Designing a minibinder against the heme-degrading monooxygenase HmoA

Target, HmoA from Parvularcula: MTKHAAFYHWKVKSGREEEFEAAWAKVTEDGKSRCGSLGATLSRCDDGTYAAYALWPDKESREKCWLGDQSQTEEAKALVDCTEEKLSEVLMDVKTDMMG

Starting binder: HLTRQQRRELRILEKLQKKYQKKLPKSKQKKFKQMYENNIPRKYYQGQQKEELSEQQLEQMMDQFYKNFLFFLGPPNQ

Structure prediction before any mutation:
Amino acid sequence: MTKHAAFYHWKVKSGREEEFEAAWAKVTEDGKSRCGSLGATLSRCDDGTYAAYALWPDKESREKCWLGDQSQTEEAKALVDCTEEKLSEVLMDVKTDMMG
Amino acid sequence: HLTRQQRRELRILEKLQKKYQKKLPKSKQKKFKQMYENNIPRKYYQGQQKEELSEQQLEQMMDQFYKNFLFFLGPPNQ
Repeated sequence: MTKHAAFYHWKVKSGREEEFEAAWAKVTEDGKSRCGSLGATLSRCDDGTYAAYALWPDKESREKCWLGDQSQTEEAKALVDCTEEKLSEVLMDVKTDMMG
Repeated sequence: HLTRQQRRELRILEKLQKKYQKKLPKSKQKKFKQMYENNIPRKYYQGQQKEELSEQQLEQMMDQFYKNFLFFLGPPNQ
């Protein structure tokens, strides 16, 4: 079974970095418990932008996770509100996983 | 099945969905419509939408649904 991964890169509104990080953690924990997410990392890039790498059991699990009642939660709203720009997204089929 | 109020709410939501869908590149329009259909009208047909919602509330709900789609599933710089 081929795992699926997504890479995201965002610019976060100046002064809202901690709020973004907190919202992202809550949304990610929900994705793990409700959608079977295999986890994710959030990193602050050297230029101050943010990047995440998220792992899923399959492509469908990721696509179905984000569009129901979850979109109306306070953390989903905060995540969107803190984000200035979505800089890139890369979707990947995992070929070799050496993390665990 | 659906009450008159629920049918009115769905008509408003469908109009909004089409408006937002057209803002997306063609490669994302089908996916957005599919995800809308699987999540929003489904609640009405399954009897899970119990509260009556104003047009303003429906607009806010769809705006957030669209922004959430952009964040996780949509193209960059939308």

All structures here, and every gain, loss or lack of change in binding, are computed rather than measured.

1. The first round makes the replacement F69L in binder helix 3, where F69 rests against target L67. Predicted affinity increases, and the variant becomes the template, the best design so far and the base for further replacements. The leucine only grazes target W66, S71 and Q72. Binder K31 and F32 gain packing against target L67, while binder K43 loses its salt bridge to target D69, so the benefit may come from a shift in how the helices sit.

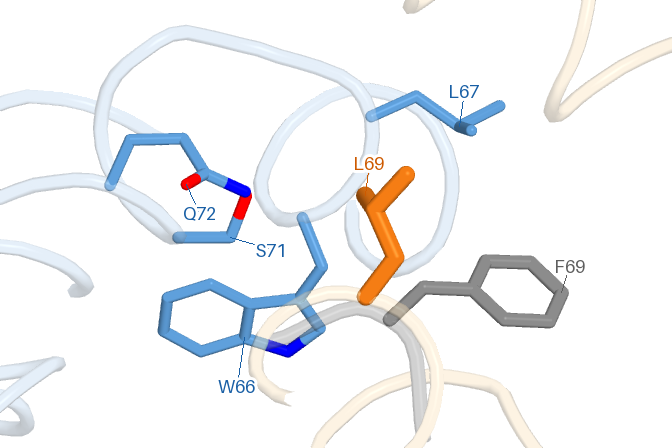
F69L with target W66, L67, S71 and Q72, showing the old side chain in gray, the new one in orange and target residues in blue. Here and below, any dashes link polar atoms that lie close in one sampled model; the text goes by what most predictions agree on, which may be fewer bonds.

2. L70T replaces a helix 3 leucine that lightly touches target K86. Predicted binding is reduced, and the template is kept. The threonine has a backbone hydrogen bond to target K86, but binder helix 2 loses some packing against target E63, L67 and G68, which may outweigh that bond.

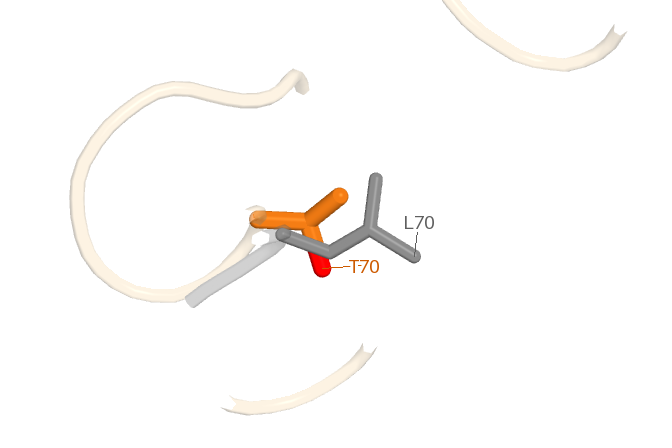
L70T on the binder.

3. L69P replaces the leucine that grazes target W66, S71 and Q72. The calculation strongly disfavors it, and leucine stays. The variant cannot be placed reliably on the target. Proline lacks a backbone amide hydrogen and probably disrupts helix 3.

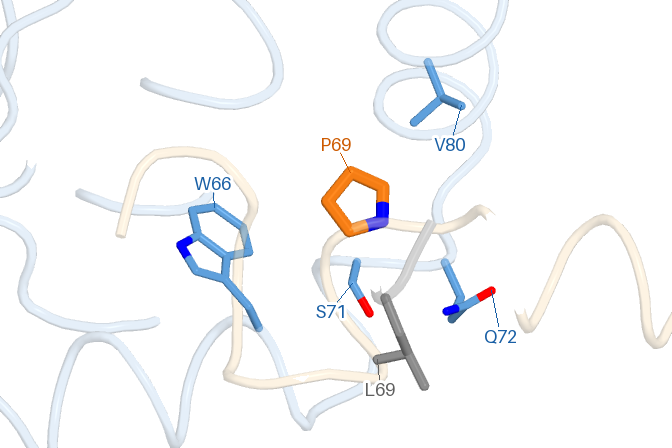
L69P laid onto the template's pose, with target W66, S71, Q72 and V80.

4. This round combines Q21K/K31L/P41Q. Binder K31, in helix 2, lies against target E63 and L67 and forms a salt bridge with the former, while binder Q21 (helix 1) and P41 (helix 2) make no lasting contact. The set is expected to reduce affinity and is dropped. Binder L31 still meets target L67, but the salt bridge is gone, as is packing by binder F32 and M35. These losses may matter, though no single replacement can be blamed.

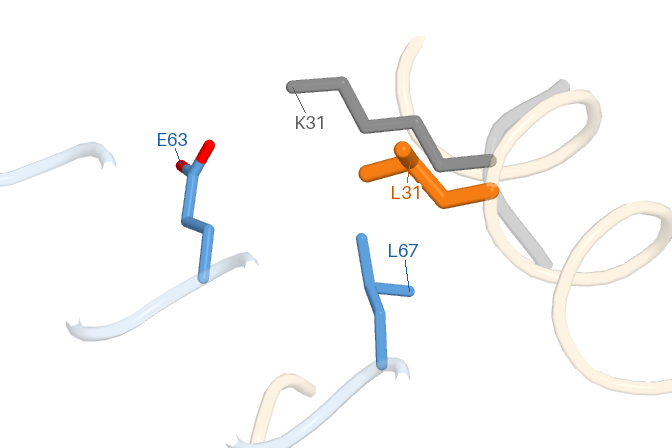
K31L with target E63 and L67.

5. K31R/N68E/F71A alters the same lysine and two helix 3 residues. Binder N68 hydrogen-bonds to the backbone of target S71, and binder F71 nestles among target W10, L79, V80 and T83, with a backbone hydrogen bond to target K86. Predicted affinity decreases sharply, so the template stands. No dependable complex emerges. Removing an aromatic ring from a hydrophobic pocket is a plausible cause, but the other replacements may contribute.

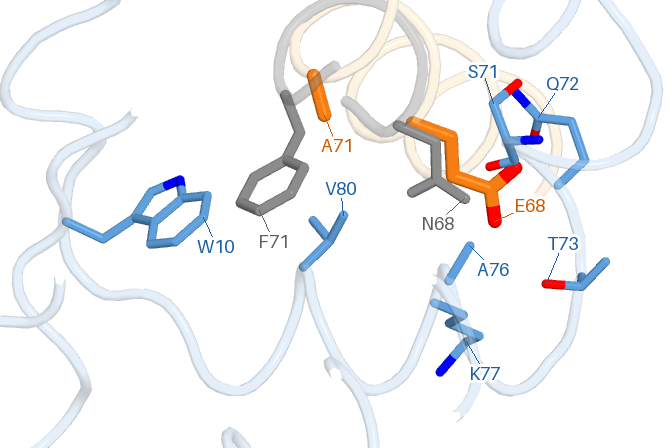
F71A and N68E laid onto the template's pose, with target residues including W10, S71, Q72 and V80.

6. F32V shortens a helix 2 side chain that leans on target L67. The variant is inferior by the score and is set aside. Valine makes no persistent target contact, probably because it is too short to reach, and binder K31 loses its packing against target E63.

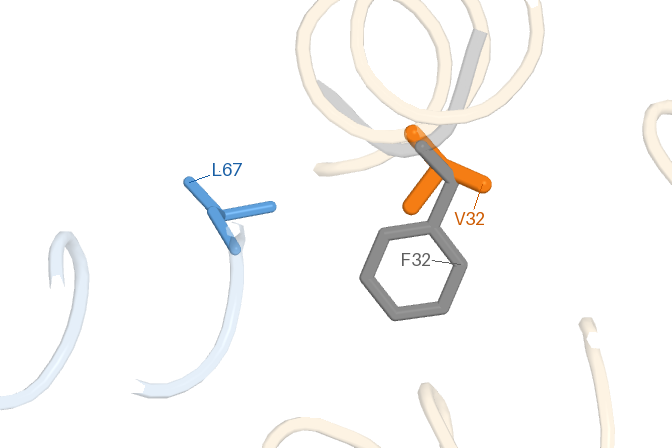
F32V with target L67.

7. L69I exchanges the leucine beside target W66, S71 and Q72 for its isomer. Predicted affinity decreases, and leucine is retained. Isoleucine brushes only target S71 and Q72, and binder F32 parts from target L67. Branching next to the backbone may suit this helical position less well.

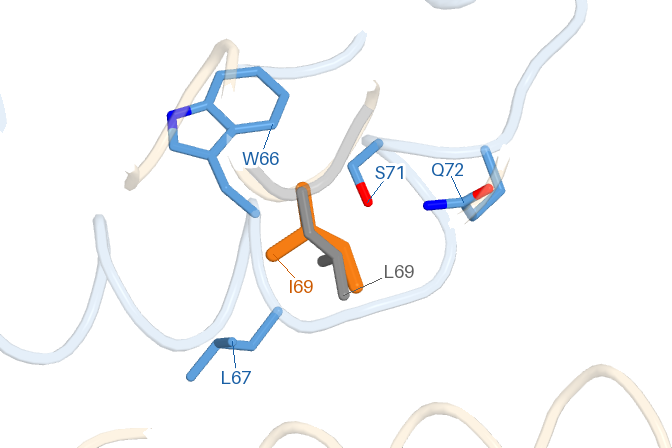
L69I with target W66, L67, S71 and Q72.

8. L69K puts a positive charge in place of that leucine, with its light contacts to target W66, S71 and Q72. Predicted binding is greatly reduced, and the template stays. The modelled complex is too uncertain to read contacts from. Together with the earlier replacements, this suggests that the position needs a nonpolar residue that sits comfortably in a helix.

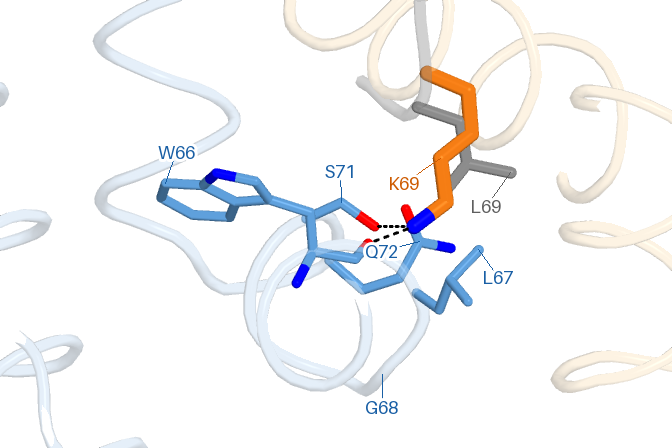
L69K with target W66, L67, G68, S71 and Q72.

9. F65L replaces a helix 3 phenylalanine that meets target Q72 through packing and a backbone hydrogen bond. Predicted binding is essentially unchanged, and the replacement is not adopted. Leucine scarcely reaches target Q72. Binder Q34 now packs against target L67, and binder N38 and N39 hydrogen-bond to that residue's backbone, while binder K31 and F32 lose their hold on it. The gains and losses appear to cancel.

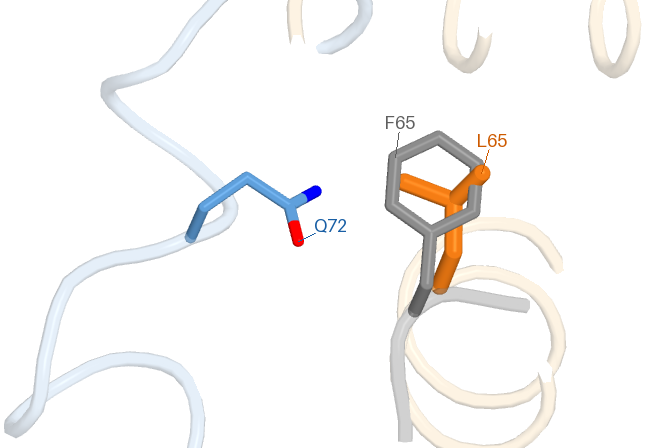
F65L with target Q72.

10. K31L/P41Q/F65L replaces the lysine touching target E63 and L67, the proline with no lasting contact, and the phenylalanine on target Q72. The combination is expected to enhance affinity and becomes the template. Binder L31 sits against target L67, Q41 stays off the interface, and binder L65 skims target Q72. The contacts that binder Q34, N38 and N39 gained in round 9 return, although some packing is lost elsewhere. Since F65L alone is neutral and K31L/P41Q is disfavored alongside Q21K, the replacements may depend on one another, with a nonpolar residue at position 31 suiting the rearranged contacts around target L67.

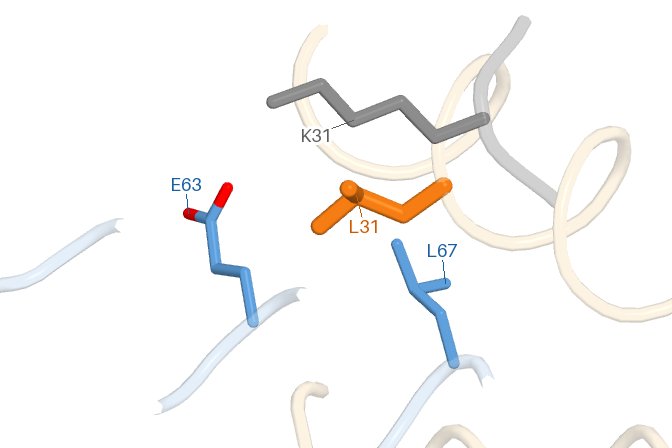
K31L with target E63 and L67.

11. L69F restores the starting residue at a position where leucine now has no persistent target contact. The calculation favors it, and it is carried forward. Phenylalanine makes no persistent contact either, and binder P76 loses its packing against target L87, so the contacts do not explain the gain. Set beside round 1, the result suggests that the preferred residue here depends on the surrounding binder sequence.

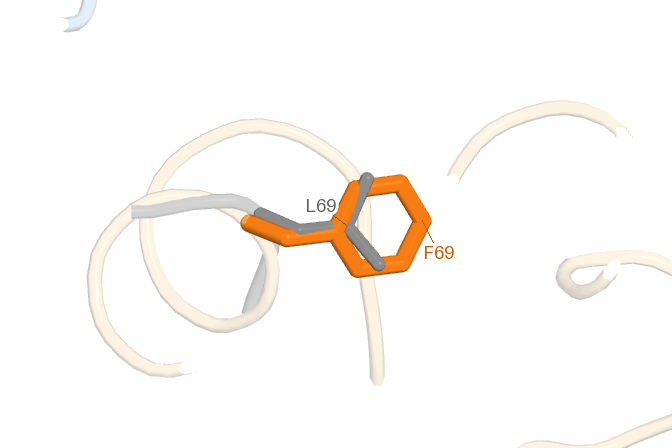
L69F on the binder.

12. Y66V replaces a helix 3 tyrosine that has no regular contact with the target. Predicted affinity stays about level, and the template keeps tyrosine. Valine is likewise out of contact, which probably explains the tolerance, although binder N39 loses its hydrogen bond to the backbone of target D69.

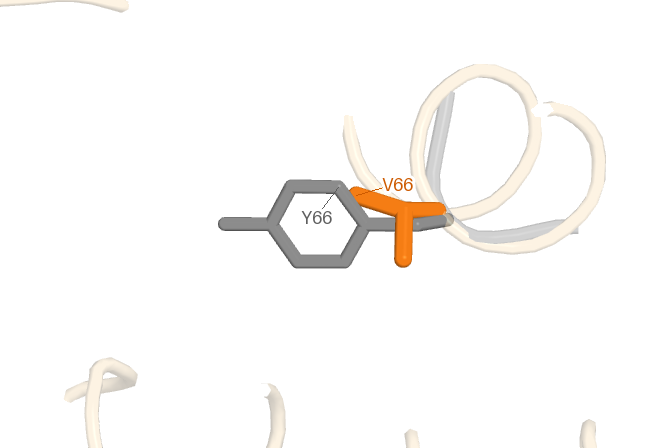
Y66V on the binder.

13. This round tests N38K/Q64S/L65K. Binder N38, in helix 2, hydrogen-bonds to the backbone of target L67. In helix 3, Q64 lightly touches target K77, V80 and D81, and binder L65 skims target Q72. Predicted binding is reduced, and none of the three is kept. Binder K38 only brushes target L67 and G68, the serine makes no lasting contact, and binder K65 still skims target Q72. Binder N39 also loses its bonds to the target backbone. A new salt bridge from binder R42 to target D69 apparently cannot compensate, though the replacements' separate effects are unknown.

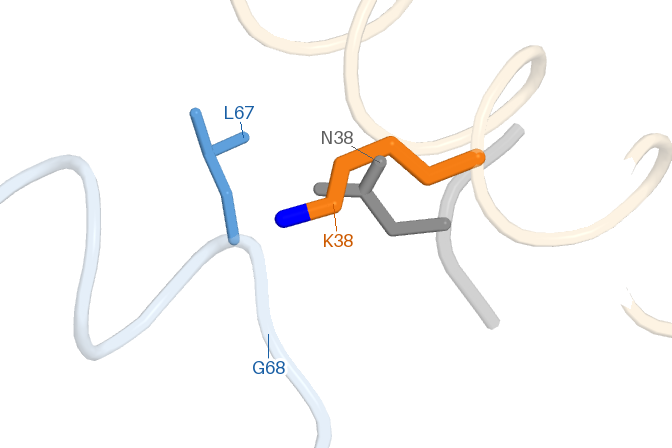
N38K with target L67 and G68.

14. G74Y adds a large side chain in the loop after helix 3, where glycine has a backbone hydrogen bond to target K86. The calculation disfavors the replacement, so glycine stays. The bond survives and binder P75 gains packing against target E89, leaving the decrease unexplained by contacts. The loop may need a backbone conformation that glycine adopts most easily.

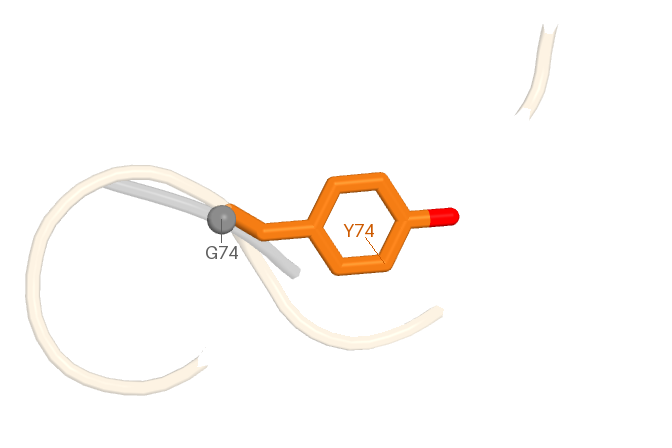
G74Y on the binder.

15. G74D places an acidic residue at the same glycine, bonded through the backbone to target K86. Predicted affinity decreases steeply, and the template is retained. The contacts change just as they do with tyrosine, so they cannot account for the larger drop. Beyond the loss of glycine's flexibility, the negative charge may be unwelcome near target E89.

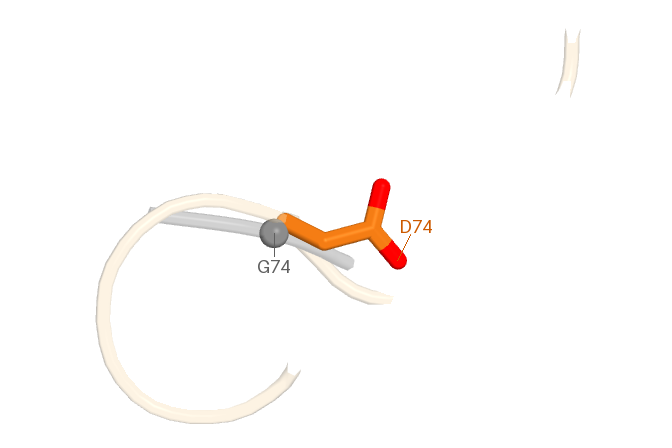
G74D on the binder.

16. Q64E/L73M/P76A spans helix 3 and the following loop. Binder Q64 grazes target K77, V80 and D81, binder L73 lies against target E63, W66 and L67, and binder P76 rests on target K86, S88 and E89. Predicted binding is about unchanged, and the set is not adopted. The glutamate forms a salt bridge with target K77, the methionine adds target R62 to leucine's contacts, and the alanine meets target L87 and S88. The new contacts may be offset by greater flexibility or by the cost of stripping water from charged groups.

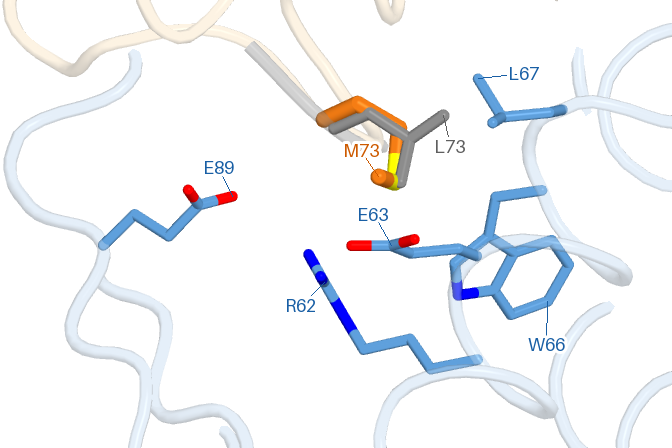
L73M with target R62, E63, W66, L67 and E89.

The best design overall is the template from round 11, which is far superior to the start by the score. Because position 69 returns to phenylalanine, it differs from the start only by K31L/P41Q/F65L.

Final binder: HLTRQQRRELRILEKLQKKYQKKLPKSKQKLFKQMYENNIQRKYYQGQQKEELSEQQLEQMMDQLYKNFLFFLGPPNQ

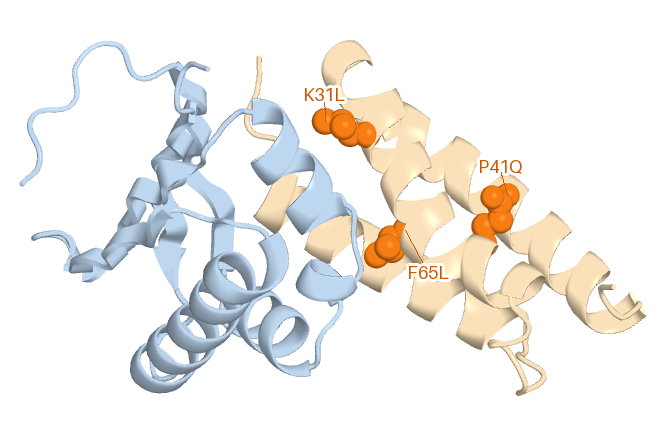
The whole final complex, with the target in pale blue, the binder in pale orange and the side chains of K31L/P41Q/F65L as orange spheres.

The predictions favor a binder with large hydrophobic side chains at the end of helix 3. Binder F71 sits among target W10, F20, L79, V80 and T83, binder F72 against target V27, W66, S71 and A76, and binder L73 against target E63, W66 and L67. Their importance is inferred mainly from modelled contacts, since none is replaced alone. Binder L70, F71 and G74 add backbone hydrogen bonds to target K86, and binder P76 and a salt bridge from binder K28 engage target E89.

Target L67 is the other focus. The favored arrangement surrounds its side chain with binder L31, Q34 and M35, with leucine at binder position 65 apparently helping to set the geometry. Short amide side chains supply the polar contacts: binder N38, N39 and N68 together bond to the target backbone at L67, D69 and S71.

On the binder, the predictions argue against proline, lysine or isoleucine at 69, threonine at 70, valine at 32, and tyrosine or especially aspartate at 74. They also disfavor the combinations that remove N38, or N68 and F71. The choice between phenylalanine and leucine at 69 reverses with the sequence background, so such preferences deserve retesting when the template changes.